Biochemist: The target is an HTH gntR-type domain-containing protein from Alphaproteobacteria.

Target sequence: MKSERVVLIREHVRKAIESGAIGVGQKLPTERELAAQFDVPRSAVRAAIVPLEFAGIVKREVGRGTYVLAPMARQAPQGDEEVDASPTDLLDAAMSCYPAICEVAALRATRADLQAIEECLGRVEAARDNEEYRRHDAAFHMAIARATHNRLLVELNAVIDRALGRMHWGDIELIEGDFHDHRLIFEALMKRNADLARRRMVAHLAGARMVVASHAAAPNP

Starting minibinder: MSLSGRIREEAEALFAEVEADPALQARFERELARAIREAGVEDDPAMMENFRRLHVRVFMPRQRR

In silico complex, binder last:
Amino acid sequence: MKSERVVLIREHVRKAIESGAIGVGQKLPTERELAAQFDVPRSAVRAAIVPLEFAGIVKREVGRGTYVLAPMARQAPQGDEEVDASPTDLLDAAMSCYPAICEVAALRATRADLQAIEECLGRVEAARDNEEYRRHDAAFHMAIARATHNRLLVELNAVIDRALGRMHWGDIELIEGDFHDHRLIFEALMKRNADLARRRMVAHLAGARMVVASHAAAPNP
Amino acid sequence: MSLSGRIREEAEALFAEVEADPALQARFERELARAIREAGVEDDPAMMENFRRLHVRVFMPRQRR
Repeated sequence: MKSERVVLIREHVRKAIESGAIGVGQKLPTERELAAQFDVPRSAVRAAIVPLEFAGIVKREVGRGTYVLAPMARQAPQGDEEVDASPTDLLDAAMSCYPAICEVAALRATRADLQAIEECLGRVEAARDNEEYRRHDAAFHMAIARATHNRLLVELNAVIDRALGRMHWGDIELIEGDFHDHRLIFEALMKRNADLARRRMVAHLAGARMVVASHAAAPNP
Repeated sequence: MSLSGRIREEAEALFAEVEADPALQARFERELARAIREAGVEDDPAMMENFRRLHVRVFMPRQRR
């Protein structure tokens, strides 16, 4: 499959949204319909739509289709460079930062910090869907970053957190692998075991990466 | 029921499916052992159990394609 077709599909969809041919709250043609229209595999259509999801232009709702979001997401489209952003890139960034943040937090967290982390953990464990899970997962990582008492580490976490929070994870079911890991990471923080906290965060992100890789590399259904 | 509770039930059902087919079980255990080593969780039984639960959910869709 050539990347030129992926770009053509993406530009077709983007222009339809910009022109108003597909309005806010309206559905895109299905992946099957777009694949037939452009004579490409469904995986090429999926590859074309992922950057639009990442940019917040559309939202995939499992079992219901892909919908155009509110105009506030429009600040993200910047031509073909948006194609290069991926969930894999964002998880690589998290892998570079989150384990070290966890290590520092284990050494510096106050009792109040640990309580705040535990509250976020409770919300993660009680989450009922992927959107709720992702919101509380972001809060959990941010609470750990605050526990470092280092404003630069908090800002670093915030940059990555915003990028991860904008991703539409509808076809990537990260929540199944992650929620019990959070409690184990928290337990390492409670014990002040910096190395264990770091290693558990590495393993946690490795699990998320495995899920993302399995979906991105999936063959034709 | 919470999402975590549903996920646990789904994983148990997938484990039962894997265990019912010896060839499938052999492949699963082999791939899981590799994933555990790459993630560095051999010395952490609790994380290993979580990784096993995650891995069966990644493994089974590939077998059904």

Every structure and outcome here is computed, not measured.

How does the binder fare with valine in place of Ile7, histidine in place of Phe51 and glycine in place of Arg57?

Structural biologist: It ranks about level, so the start remains the current lead. Val7 trades target Ile175 and Glu176 for Phe179, and His51 trades packing against target Gly207 and Met210 for a hydrogen bond to Ala203's backbone. Arg57's salt bridge to target Glu173 disappears. Gains may offset losses.

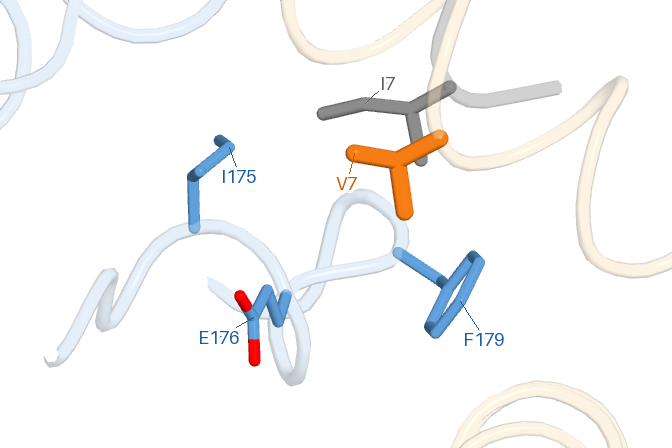
Valine (orange) in place of Ile7 (gray), with target Ile175, Glu176 and Phe179 (blue). Here and below, any dashes link polar atoms that lie close in one sampled model; the discussion ignores those that don't recur across predictions.

Biochemist: What about proline in place of Leu3 and Ile7, and glutamate in place of Ala46 and Met47?

Structural biologist: That ranks far lower, with no reliable placement. Proline may distort helix 1 and cannot donate a backbone hydrogen bond, a risk where Leu3 pairs with target Ala127. Glutamate brings charge where Met47 meets target Asp181 and Leu184.

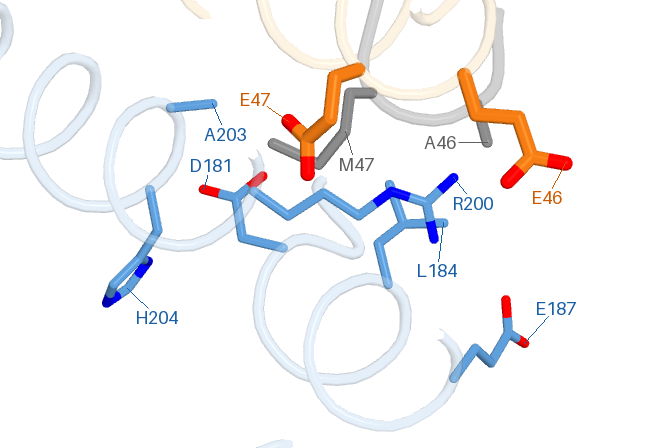
Glutamate in place of Met47 and Ala46, with target Asp181 and Leu184.

Biochemist: Serine in place of Leu3, isoleucine in place of Ser4, tryptophan in place of Ile7 and phenylalanine in place of Val58?

Structural biologist: These are computed to be strongly unfavorable, leaving the pose uncertain. Serine may lose Leu3's packing against target Arg128, Asp129 and Ile175, while the aromatics may crowd the interface.

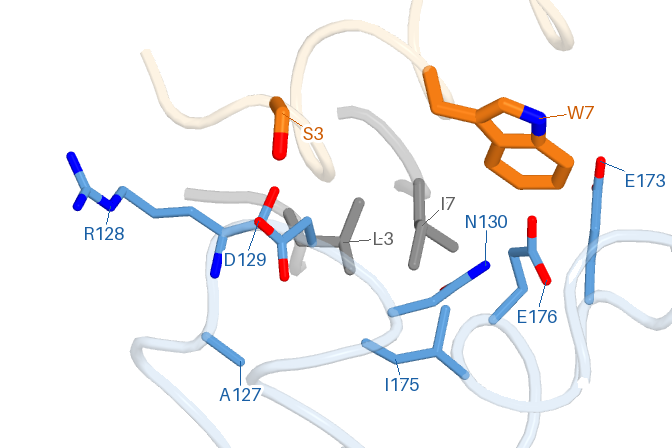
Trp7 and Ser3 overlaid on the earlier pose, with target Arg128 and Ile175.

Biochemist: Glutamate in place of Ile7, alanine in place of Asn50, glutamine in place of Arg53 and threonine in place of Leu54?

Structural biologist: This round ranks lower, despite some new contacts. Glu7 loses hold of the target, Ala50 drops the hydrogen bond to target Asp181, and the shorter Thr54 misses target Gly207 and Val211.

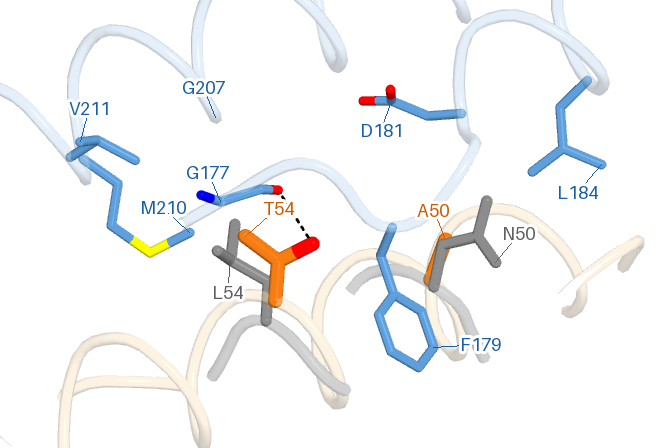
Substitutions to Thr54 and Ala50, with target Asp181, Gly207 and Val211.

Biochemist: Leucine in place of Ala39 and Arg65, tyrosine in place of Asp44 and serine in place of Leu54?

Structural biologist: The design ranks much lower and has no dependable pose. Losing Asp44's salt bridge to target Arg200 and Leu54's nonpolar packing could both contribute.

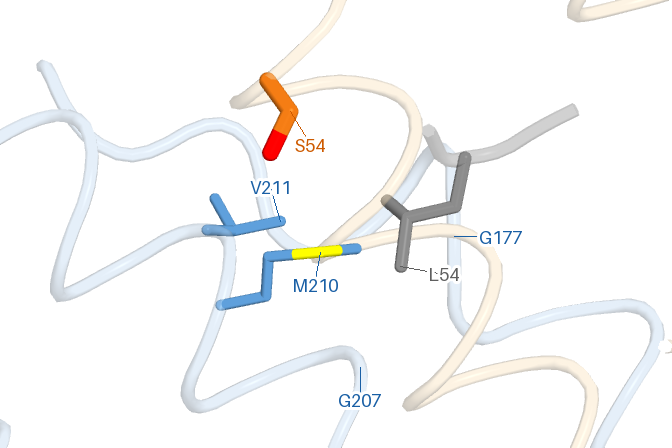
Ser54 overlaid on the earlier pose, with target Met210 and Val211.

Biochemist: Threonine in place of Arg8, valine in place of Ala39, glutamate in place of Asp44 and lysine in place of Arg57?

Structural biologist: That is computed to be very unfavorable, with placement unresolved. Binder positions 44 and 57 keep their charges but change reach, and valine may crowd target Ala203. No cause is isolated.

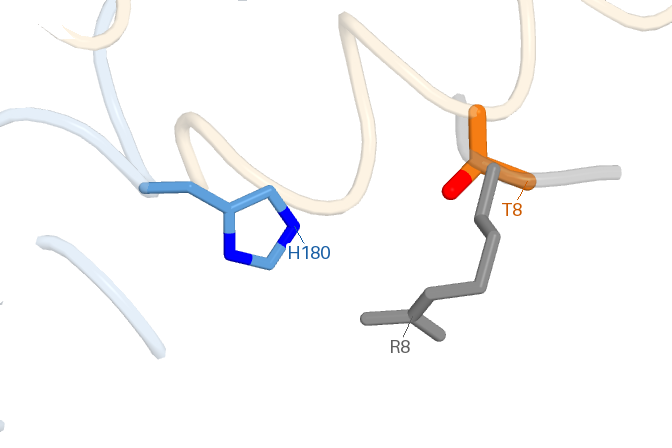
Thr8 overlaid on the earlier pose, with target His180.

Biochemist: Glutamate in place of Gly5, phenylalanine in place of Arg8 and isoleucine in place of Phe51?

Structural biologist: This ranks higher and becomes the current lead. The contacts hardly explain why: Arg8's hydrogen bond to target His180 goes and Ile51 only grazes target Ala203, though binder Asp43 gains a salt bridge to target Arg199. Replacing glycine may steady helix 1.

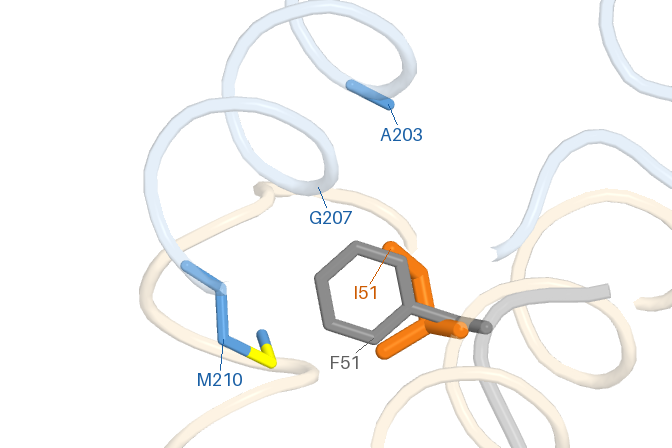
Isoleucine in place of Phe51, with target Ala203, Gly207 and Met210.

Biochemist: Tryptophan in place of Phe8, isoleucine in place of Met47 and valine in place of Arg53?

Structural biologist: It ranks far lower, without a trustworthy pose. Branched isoleucine may fit poorly where flexible methionine lies among target Asp181, Leu184, Arg200 and Ala203.

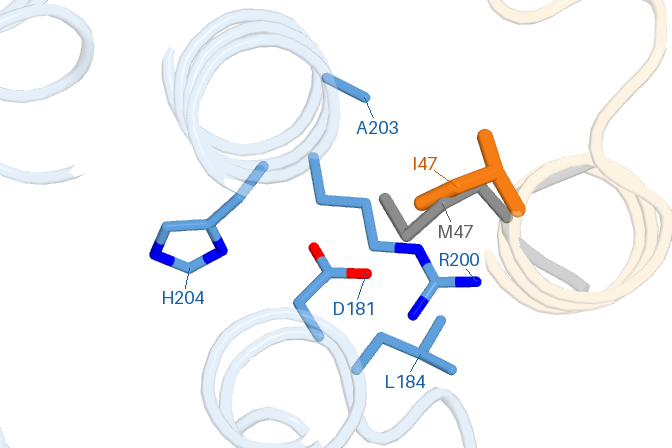
Isoleucine in place of Met47, with target Leu184 and Arg200.

Biochemist: Alanine in place of Leu3, lysine in place of Arg6, leucine in place of Ala11 and serine in place of Arg57?

Structural biologist: Together they are computed to be strongly unfavorable, and placement is uncertain. Trimming Leu3 probably sacrifices packing on the target's Arg128 loop, and serine cannot form Arg57's salt bridge.

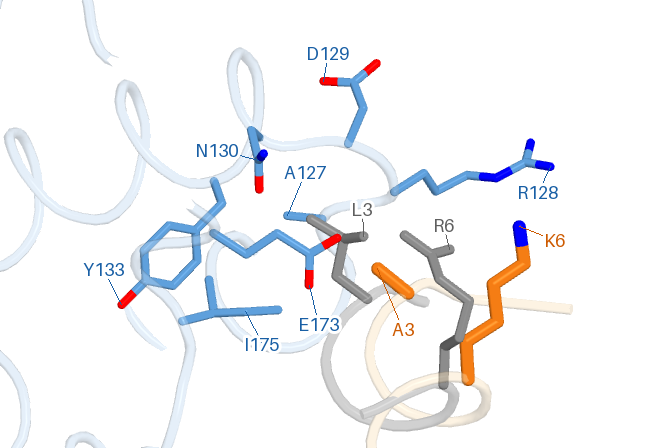
Ala3 and Lys6 overlaid on the earlier pose, with target Arg128 and Glu173.

Biochemist: Tyrosine in place of Phe8, methionine in place of Ala39, valine in place of Leu54 and aspartate in place of Arg57?

Structural biologist: That ranks much lower, with no settled pose. Valine may fall short of Leu54's target partners, including Met210 and Val211, and aspartate may repel target Glu173.

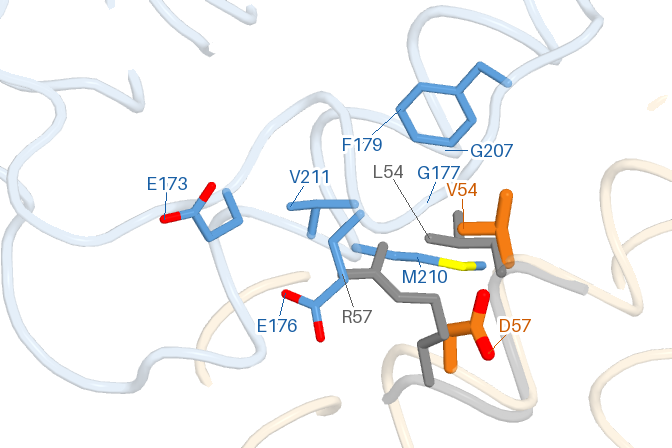
Substitutions to Val54 and Asp57, with target Glu173, Met210 and Val211.

Biochemist: Arginine in place of Ser4 and Glu19, proline in place of Ile7 and serine in place of Phe8?

Structural biologist: Again the design ranks far lower and cannot be placed reliably. Proline may kink helix 1 where Ile7 rests against target Ile175.

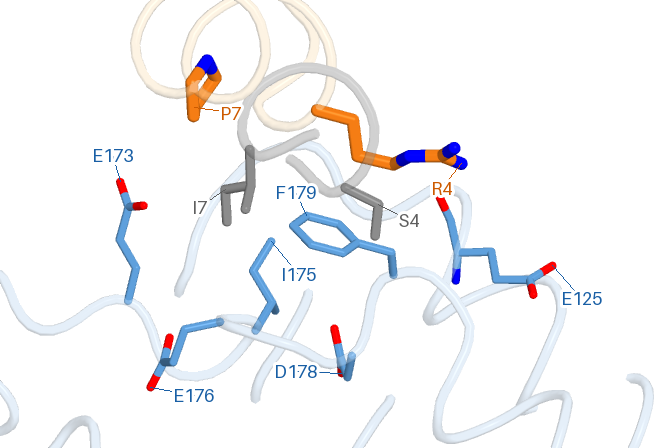
Arg4 and Pro7 overlaid on the earlier pose, with target Ile175 and Asp178.

Biochemist: Glutamate in place of Asp44, valine in place of Ala46 and Ile51, and methionine in place of Arg57?

Structural biologist: This is computed to be very unfavorable, leaving the pose in doubt. Methionine cannot form the salt bridge to target Glu173, and the valines may weaken helix 3.

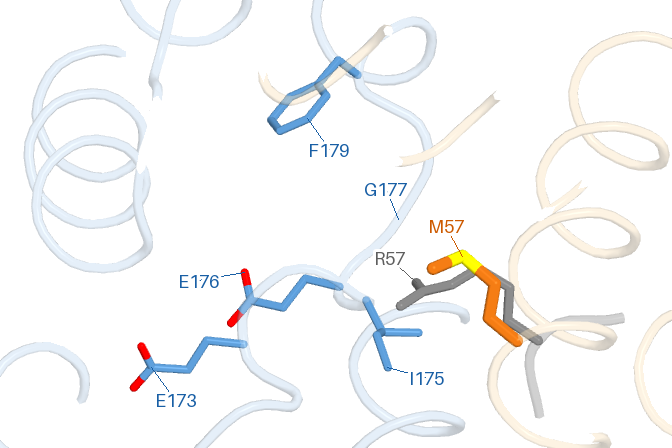
Methionine in place of Arg57, with target Glu173 and Ile175.

Biochemist: Glutamate in place of Met47, alanine in place of Asn50, phenylalanine in place of Ile51 and valine in place of Leu54?

Structural biologist: It ranks far lower, with no convincing placement. Target Asp181 would lose its hydrogen-bond partner, Asn50, and gain a possibly repulsive acidic neighbor.

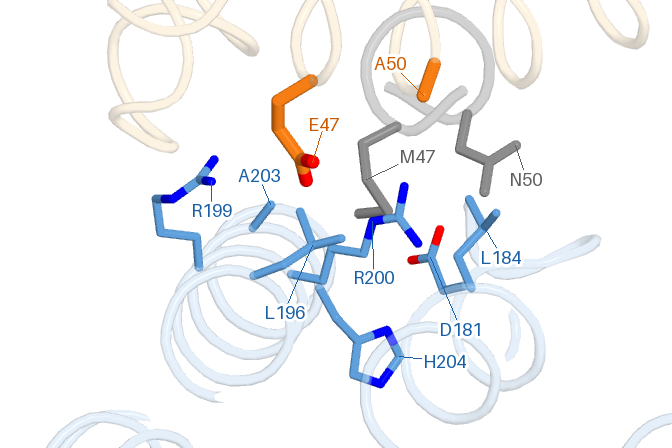
Glu47 and Ala50 overlaid on the earlier pose, with target Asp181 and Leu184.

Biochemist: Aspartate in place of Leu14, alanine in place of Val41 and Pro61, and serine in place of Asn50?

Structural biologist: These are computed to be favorable and join the current lead. Ser50 keeps the hydrogen bond to target Asp181, while the other new residues make no lasting contact. Binder Phe8 now meets target His180, and binder Ala11 and Leu54 meet target Phe179. Removing proline may also steady helix 3.

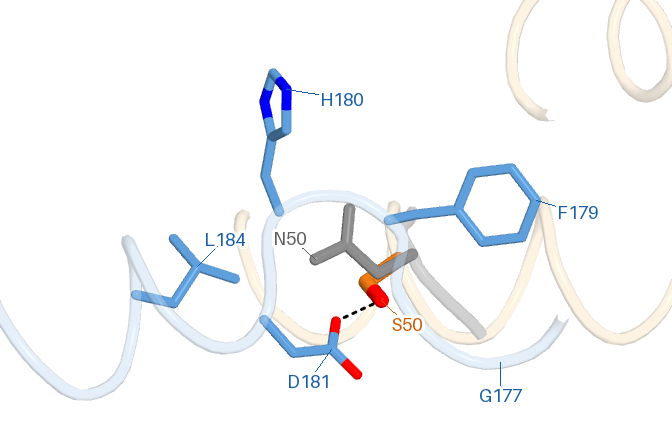
Serine in place of Asn50, with target Phe179 and Asp181.

Biochemist: Alanine in place of Ile7 and Met48, aspartate in place of Glu38 and methionine in place of Ala61?

Structural biologist: That ranks higher, becoming the current lead. Met61 reaches target Ile175 and His215, where alanine made no steady contact, plausibly extending the nonpolar interface. Ala7 keeps only target Phe179, and binder positions 38 and 48 remain disengaged.

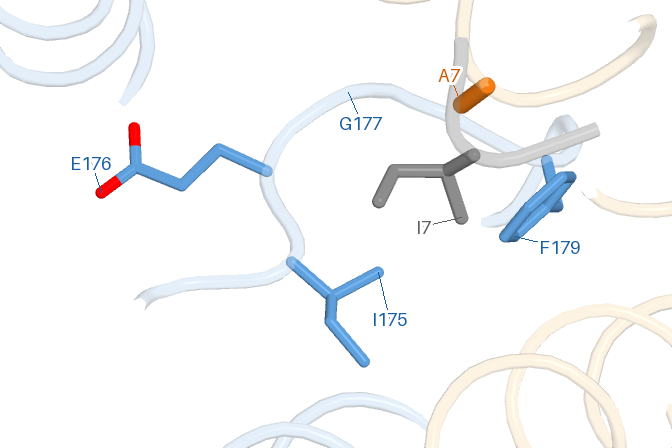
Alanine in place of Ile7, with target Ile175 and Phe179.

Biochemist: Proline in place of Ala7, valine in place of Ala39, alanine in place of Ser50 and phenylalanine in place of His55?

Structural biologist: This round ranks far lower. Ala50 loses the hydrogen bonds to target Asp181 and Phe179's backbone. Pro7 shifts to target Glu176, and helix 1 loses hydrogen bonds to target Ala127 and Asp178, perhaps through distortion. Val39 and Phe55 retain the old contacts.

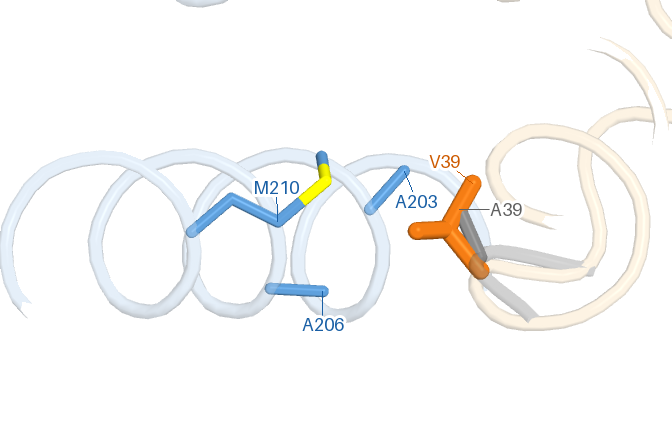
Valine in place of Ala39, with target Ala203 and Ala206.

Biochemist: Glycine in place of Phe8, glutamate in place of Met47, methionine in place of Val58 and alanine in place of Met61?

Structural biologist: These are computed to be strongly unfavorable, and the binder shifts. Glu47 sits near target Asp181, suggesting repulsion. Gly8 gives up packing against target Phe179 and His180, while Met58 and Ala61 both lose target Ile175.

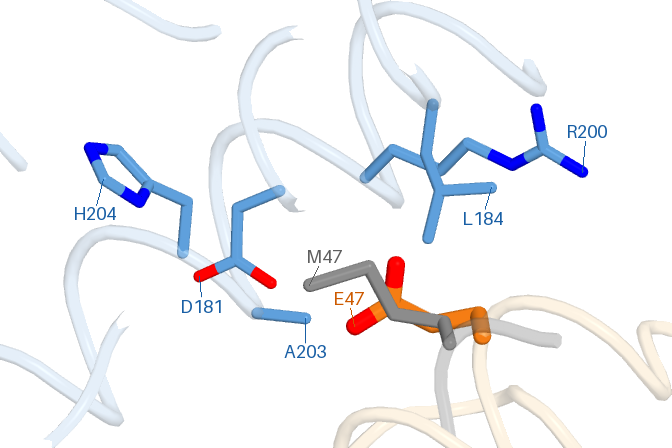
Glutamate in place of Met47, with target Asp181 and Ala203.

Biochemist: Which design ranks highest overall?

Structural biologist: The one from round fifteen, which also carries substitutions from rounds seven and fourteen. It ranks far higher than the start, with a confidently predicted interface.

Final sequence: MSLSERAFEEAEADFAEVEADPALQARFERELARAIRDAGAEDDPAMAESIRRLHVRVFMMRQRR

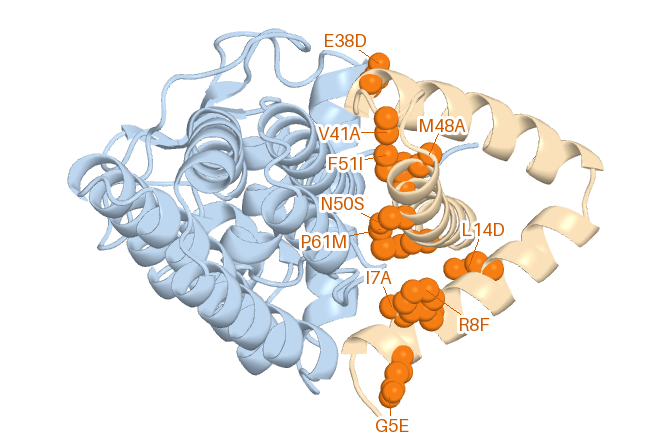
The final complex, with target pale blue, binder pale orange and substituted side chains as orange spheres.

Biochemist: What does this target want from a binder?

Structural biologist: Substitutions come in groups, so individual preferences are inferences. On helix 3, the predictions favor nonpolar side chains: Met47 against target Leu184 and Ala203, Leu54 and Val58 against target Ile175 and Met210, and Met61 reaching target His215. They also favor a small hydrogen-bonding residue at binder position 50 for target Asp181, and keeping Asp44 opposite target Arg200.

On helix 1, they favor Leu3 against the target's Ala127 loop, with small Ala7 and Ala11 and aromatic Phe8 around target Phe179. They disfavor combinations that put proline in helix 1, glutamate at binder position 47, alanine at 50, shorter side chains at 3 or 54, or larger ones at 39.